Side-chain replacements in a minibinder against archaeal fumarate hydratase

This site on an archaeal fumarate hydratase posed a mixed chemical problem. Aliphatic side chains lay among exposed backbone groups and charged residues, so a binder had to cover nonpolar surface while compensating the polar groups from which it displaced water.

The target sequence was: MKMEINSPLSEKKVKDLSLGQKVEVSGDILTARDKAHQRILNQFDLPFELDNQIIYHCGPLVSEEKENYKIISAGPTTSTRLSEFIPQILEKHEIRAFIGKGGLKKEAIESLKNNNCLYLSYTGGAGALAAKSIKRVKDVFWLDLGIPEAVWKLEIERLPCIVSIDTDGQTLYHV

The starting minibinder, 65 residues long, was: MSQLKQIYLKYKALGQKILANKVYEIEYEYDDEEEKADAAEALRIEAKEQGNTELADDLYEYLYG

The predicted pose of the binder on its target:
Amino acid sequence: MKMEINSPLSEKKVKDLSLGQKVEVSGDILTARDKAHQRILNQFDLPFELDNQIIYHCGPLVSEEKENYKIISAGPTTSTRLSEFIPQILEKHEIRAFIGKGGLKKEAIESLKNNNCLYLSYTGGAGALAAKSIKRVKDVFWLDLGIPEAVWKLEIERLPCIVSIDTDGQTLYHV
Amino acid sequence: MSQLKQIYLKYKALGQKILANKVYEIEYEYDDEEEKADAAEALRIEAKEQGNTELADDLYEYLYG
């Protein structure tokens, strides 16, 4: 059964989701790729909130016209190489879910378990299709990192995902 | 020289700086060939919707030629 879940996302809600459950994600999300993860680790103050939020492993292709942004492509980047950042990030921030593709390495999975965090795999296919779930670009942070590496705050509607690592550390990628 | 770099140089020479920069971004900001193809397909669709059939055709050739 497919369920809509909304950011911000409570600890209670994420604990109620089961491995393999299909979900549609709505609300505000933050994109982050490699450089954004590194900067999150290294900064005392962040210009955005991470508690109860969802991070989308994505370096979007963005068109800028007269102070407006259009997301052209929003397909996920491979989460596996970002695994090294996740334990330290979760020590400081109560992120409720990561969305990506390809799963996570063992140490990151244990950190998700210990910190009541989900990993969701994007199931919608092409990045142009993922971009159609984006209703509005609400903000951007760290544009000095370059467009794909910046943190984009996006309002999304019904982004199709599957719970591929639950809050018990169970994973579809090992089964 | 990669196909995407050739496309970048073409549109740079035509003075279409915004488009050229998007193609450059696809070539140099995405290390995974699957992610490059995904971004190029999204740009191709956008180009076609905006009536830029030449860019759409160039990207089609990159993706499917």
């Amino acid at each position: 059964m497919k369920m809509e879940i909304n950011s911000p996302l409570s600890e209670k809600k994420v604990k109620d989701l089961s491995l393999g459950q299909k979900v549609e994600v709505s609300g505000d999300i933050l994109t982050a790729r490699d450089k954004a993860h590194q900067r999150i680790l290294n900064q005392f103050d962040l210009p955005f909130e991470l508690d109860n939020q969802i991070i989308y492993h994505c370096g979007p292709l963005v068109s800028e016209e007269k102070e407006n942004y259009k997301i052209i492509s929003a397909g996920p980047t491979t989460s596996t190489r970002l695994s090294e950042f996740i334990p330290q990030i979760l020590e400081k921030h109560e992120i409720r879910a990561f969305i990506g593709k390809g799963g996570l390495k063992k140490e990151a999975i244990e950190s998700l378990k210990n910190n009541n965090c989900l990993y969701l795999s994007y199931t919608g296919g092409a990045g142009a299709l993922a971009a159609k779930s984006i209703k509005r670009v609400k903000d951007v942070f760290w544009l000095d990192l370059g467009i794909p590496e910046a943190v984009w705050k996006l309002e999304i509607e019904r982004l199709p995902c599957i719970v591929s690592i639950d809050t018990d550390g169970q994973t579809l990628y090992h089964v | 020289m990669s196909q995407l770099k050739q496309i970048y140089l073409k549109y740079k020479a035509l003075g279409q700086k915004i488009l050229a920069n998007k193609v450059y971004e696809i070539e140099y900001e995405y290390d995974d060939e699957e992610e490059k193809a995904d971004a190029a397909e999204a740009l191709r669709i956008e180009a076609k919707e905006q009536g830029n059939t030449e860019l759409a055709d160039d990207l089609y050739e990159y993706l499917y030629g």

The binder met the target mainly through its second and third helices and the loop between them. All structures were computer models, and every effect on binding was predicted from them rather than measured. Each design was made from, and compared with, the best one so far, called the parent.

Design 1. The replacement L43E, in the binder's third helix, reduced predicted binding. Leu43 had only grazed the target's Leu61 and Ile72, and with glutamate there the complex could not be modelled reliably. A carboxylate may have been costly beside those aliphatic side chains, or the leucine may have supported the binder's own fold. The starting design remained the parent.

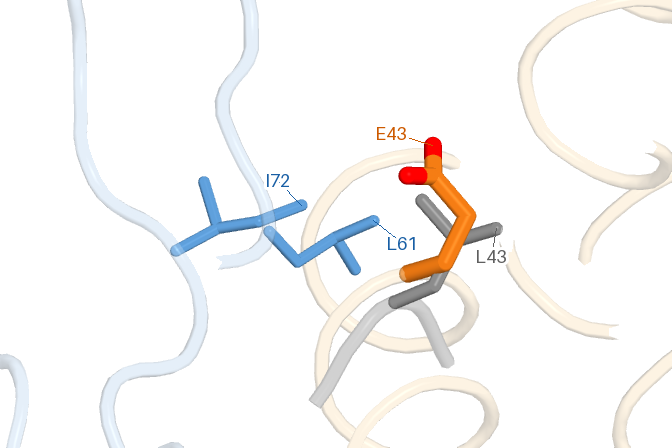
L43E beside target Leu61 and Ile72, with the old side chain in gray, the new one in orange and the target's residues in blue. In every panel, a dashed line is a polar contact in that particular model; the description keeps to bonds found in a majority of the models.

Design 2. E25Q, in the second helix, was computed to be favorable. Glu25 had rested against the target's Leu61 and Pro148; glutamine kept Leu61, exchanged Pro148 for Ile147 and hydrogen-bonded to the backbone of target Val62. An amide can donate a hydrogen bond and is cheaper to bury than a carboxylate, which probably suited this largely nonpolar spot. Meanwhile, binder Lys22 gave up its own bond to Val62, binder Glu46 lost its packing against target Lys70 while keeping their salt bridge, and both came against target Ile72. This design became the parent.

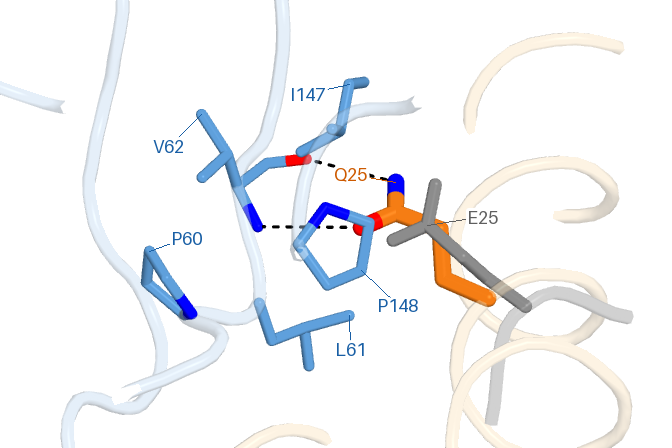
E25Q with target Pro60, Leu61, Val62, Ile147 and Pro148.

Design 3. With E46R, in the third helix, the binder was predicted to bind worse. Glu46 had formed a salt bridge with target Lys70. Arginine kept the contact with target Ile72 and paired with target Glu65 instead, but it brought a positive charge close to Lys70, and binder Gln25 lost its backbone hydrogen bond. The new ion pair apparently did not cover those costs, and Glu46 was retained.

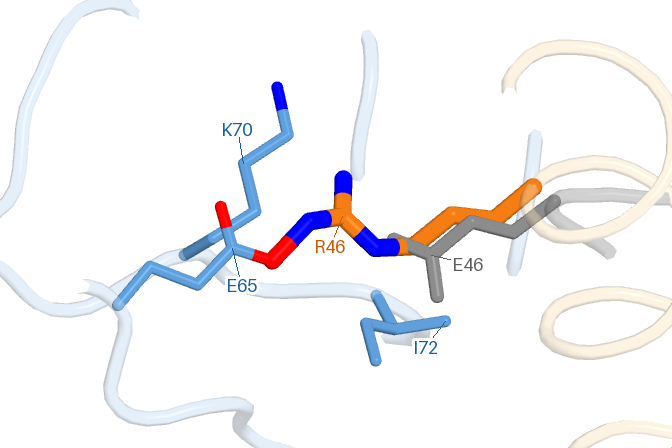
E46R among target Glu65, Lys70 and Ile72.

Design 4. V23I, in the second helix, left predicted binding essentially unchanged. Neither valine nor isoleucine made a persistent contact with the target, so the extra carbon had no evident way to contribute at the interface. The replacement was not carried forward.

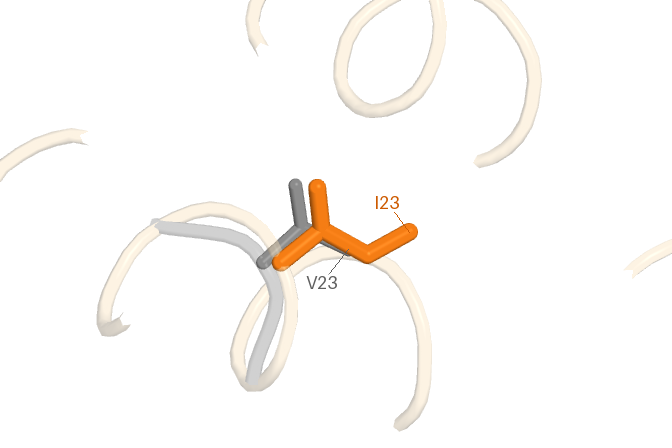
V23I, with no target residue near enough to be drawn.

Design 5. A42I, in the third helix, was expected to hurt binding severely. The methyl group of Ala42 had nestled against the target's Ile72, Ser73 and Ala128, whereas the isoleucine variant had no dependable bound arrangement. The helix probably approached the target too closely here to admit a beta-branched side chain, however compatible its nonpolar character. Alanine stayed.

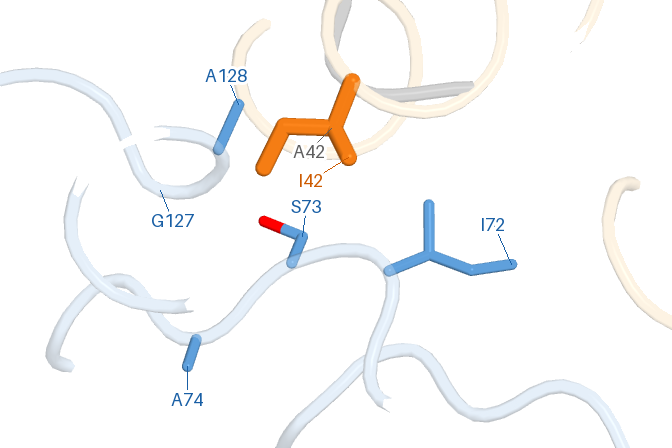
A42I, laid onto the parent's pose, with target Ile72, Ser73, Ala74, Gly127 and Ala128.

Design 6. A42L, at the same position, also greatly reduced predicted binding. Leucine branches farther from the backbone and is better suited to a helix than isoleucine, yet the close fit of alanine again gave way to an uncertain complex. That pointed to side-chain volume, more than branching, as the likely difficulty, and the parent was kept.

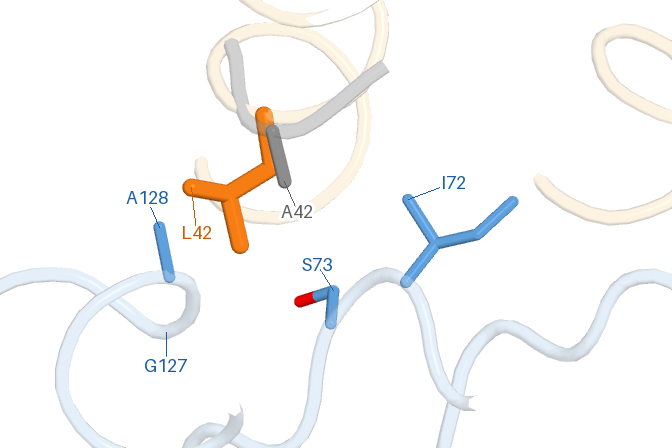
A42L facing target Ile72, Ser73, Gly127 and Ala128.

Design 7. The replacement Y11F, in the first helix, was computed to be neutral. The ring did not engage the target consistently with or without its hydroxyl, in keeping with an interface built on the other helices. Tyr11 remained in the parent.

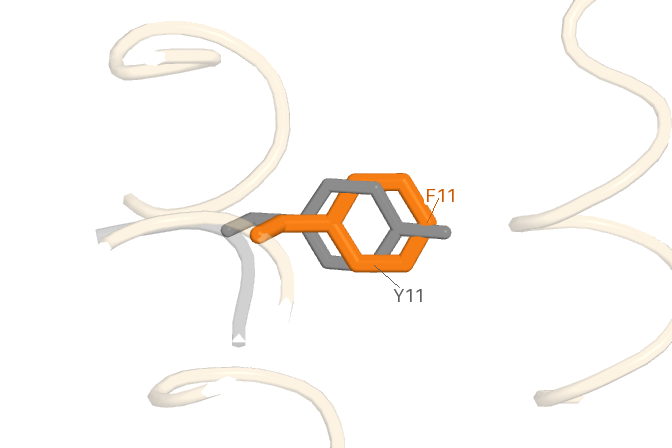
Y11F, with no target residue within drawing distance.

Design 8. D38G, in the third helix, was computed to be strongly unfavorable. Asp38 had accepted a hydrogen bond from the backbone of target Gly127, and the glycine variant could not be placed on the target with any certainty. Glycine removed that acceptor and also tends to loosen a helix, so either effect could have contributed. Asp38 was kept.

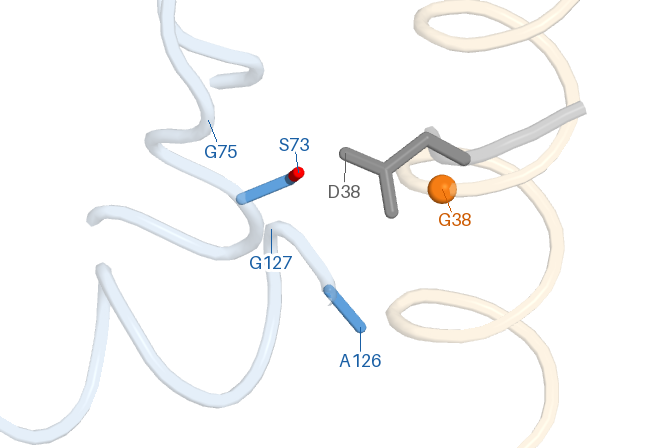
D38G near target Ser73, Gly75, Ala126 and Gly127.

Design 9. The design carrying A39W, one residue farther along, was predicted to bind far worse and was set aside. Ala39 had made only glancing contact with the target's Leu61 and Ser73, and tryptophan yielded no trustworthy model of the complex. Light contact need not mean spare room: an indole at this position probably kept the helix from seating.

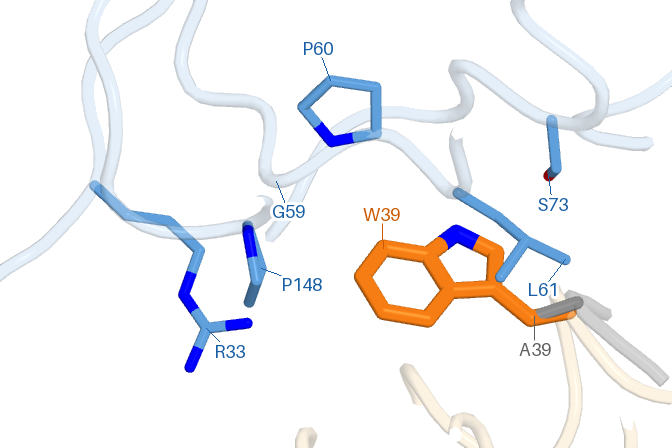
A39W with target Arg33, Gly59, Pro60, Leu61, Ser73 and Pro148.

Design 10. Q25M, in the second helix, sharply reduced predicted binding. Methionine lay against the target's Leu61 and Ile147 as glutamine had, but it lacked the hydrogen bond to the Val62 backbone. A salt bridge gained between binder Glu34 and target Lys101 did not compensate. Together with the earlier comparison to glutamate, this suggested that the position depended on the amide's hydrogen bond as well as on packing. Gln25 stayed.

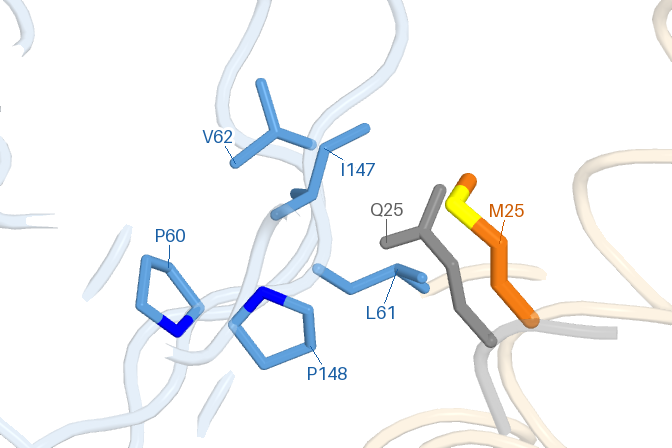
Q25M alongside target Pro60, Leu61, Val62, Ile147 and Pro148.

Design 11. K22L, in the second helix, greatly improved predicted binding. In the parent, Lys22 had hydrogen-bonded to target Ser63 and leaned on both that serine and Ile72. Leucine gave up the bond and settled against the target's Leu61 and Ser63, while binder Leu43 came into firmer contact with Ile72. The likely benefit was better coverage of the nonpolar face of these strands without a charged group to desolvate. This design, carrying E25Q and K22L, became the parent.

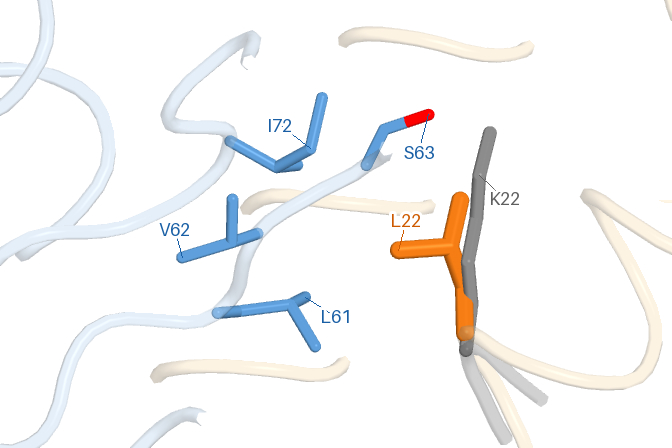
K22L with target Leu61, Val62, Ser63 and Ile72.

Design 12. E29G, at the end of the second helix, was expected to help binding. Glu29 had touched target Pro148 and hydrogen-bonded through its backbone to target Arg33; their salt bridge in the starting design was already absent from this parent. Glycine kept only the backbone bond, so the contacts did not explain the gain. It may have eased the turn out of the helix, or relieved repulsion from target Glu149, which had been close to Glu29 at the start. E29G was carried forward into the new parent.

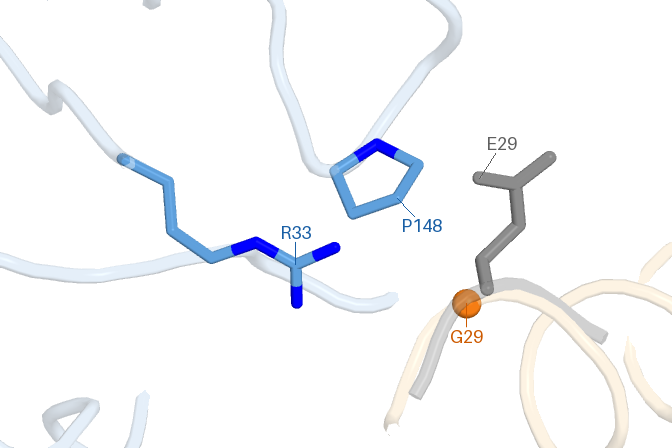
E29G beside target Arg33 and Pro148.

Design 13. Y30D, in the loop between the second and third helices, was computed to be unfavorable. Tyr30 had lain against target Gly59 and hydrogen-bonded to the backbone at Gly59 and Leu61. Aspartate exchanged those contacts for a salt bridge with target Arg33. It was presumably too short to reach the same backbone groups, and the ion pair seemed an inadequate substitute. Tyrosine was retained.

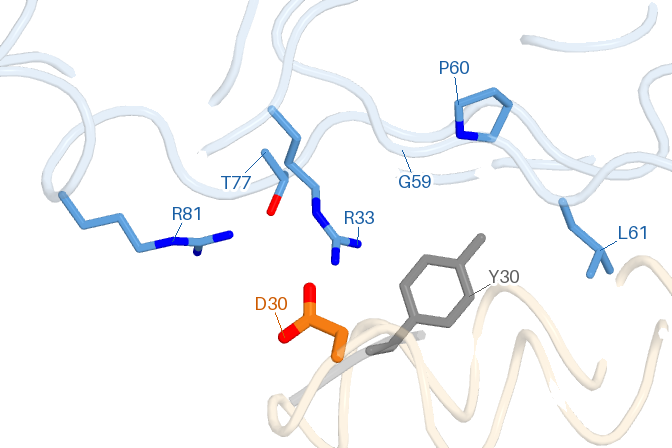
Y30D with target Arg33, Gly59, Pro60, Leu61, Thr77 and Arg81.

Design 14. With A42W, in the third helix, predicted binding fell steeply. Where alanine had fitted against the target's Ile72, Ser73 and Ala128, tryptophan left the binder without a well-defined placement. As with isoleucine and leucine, crowding was the simplest reading, and the parent stood.

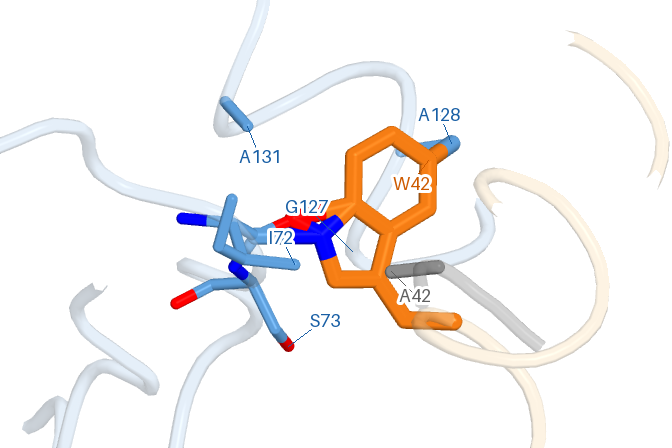
A42W facing target Ile72, Ser73, Gly127, Ala128 and Ala131.

Design 15. After I18D, in the second helix, predicted binding was about the same. Ile18 had rested on target Glu65, whereas aspartate merely brushed target Glu64. This edge of the interface was probably wet enough that neither the lost packing nor an added charge near those acids mattered much. The parent kept Ile18.

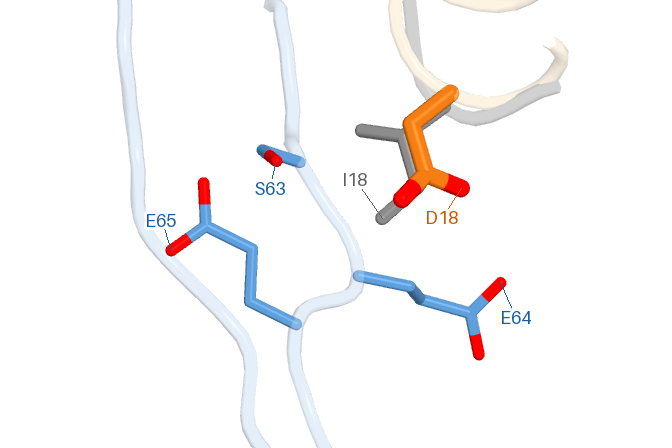
I18D near target Ser63, Glu64 and Glu65.

Design 16. Y30E, in the connecting loop, was expected to hurt binding and was not adopted. Although longer than aspartate, glutamate only skimmed the target's Arg33 and Gly59 and did not reproduce tyrosine's hydrogen bonds to the backbone. Both acids thus appeared to lack what tyrosine supplied, a ring for packing that also held a hydroxyl at a useful distance.

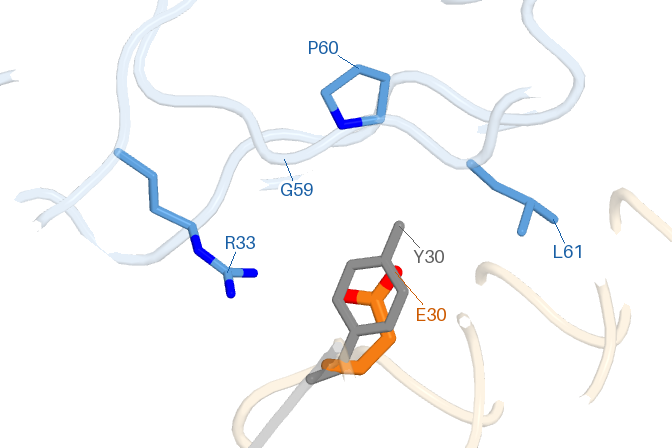
Y30E with target Arg33, Gly59, Pro60 and Leu61.

The best design overall was design 12, which combined K22L, E25Q and E29G. It was predicted to bind far better than the start, and its interface was modelled with confidence.

Its sequence was: MSQLKQIYLKYKALGQKILANLVYQIEYGYDDEEEKADAAEALRIEAKEQGNTELADDLYEYLYG

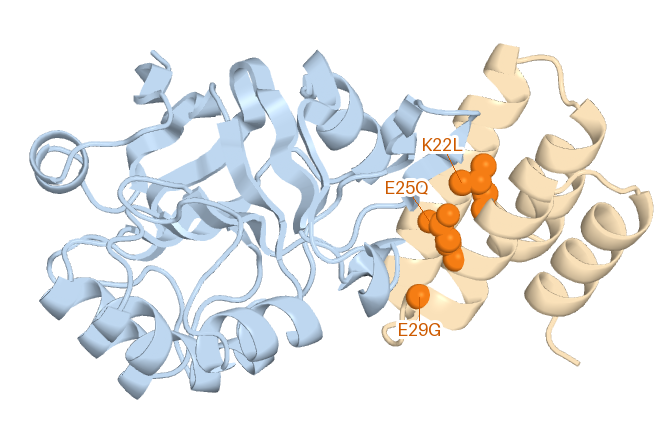
The whole final complex, with the target in pale blue, the binder in pale orange and the side chains that differ from the start as orange spheres.

Taken together, the predictions favored a binder that covered the target's Leu61 with uncharged side chains while hydrogen-bonding to the backbone around it. On the second helix, that meant aliphatic Leu22 and Ile26, with the amide of Gln25 reaching target Val62. Glycine was preferred to glutamate at binder position 29, where the backbone made the bond to target Arg33, and Tyr30 was preferred to either acid for engaging target Gly59 and Leu61.

On the third helix, the predictions favored Asp38 against the backbone of target Gly127, small alanines at positions 39 and 42, leucine at 43, and Glu46 opposite target Lys70. Binder Glu35 also bonded to the target's Thr77 and Thr78, although, like Ile26, it was never varied. Binder positions 11, 18 and 23 tolerated the replacements tried. The changes to avoid, by these predictions, were bulk at 39 or 42, an acid at 30 or 43, a positive charge at 46, and the loss of the side chains at 25, 30 and 38 that hydrogen-bonded to the target's backbone.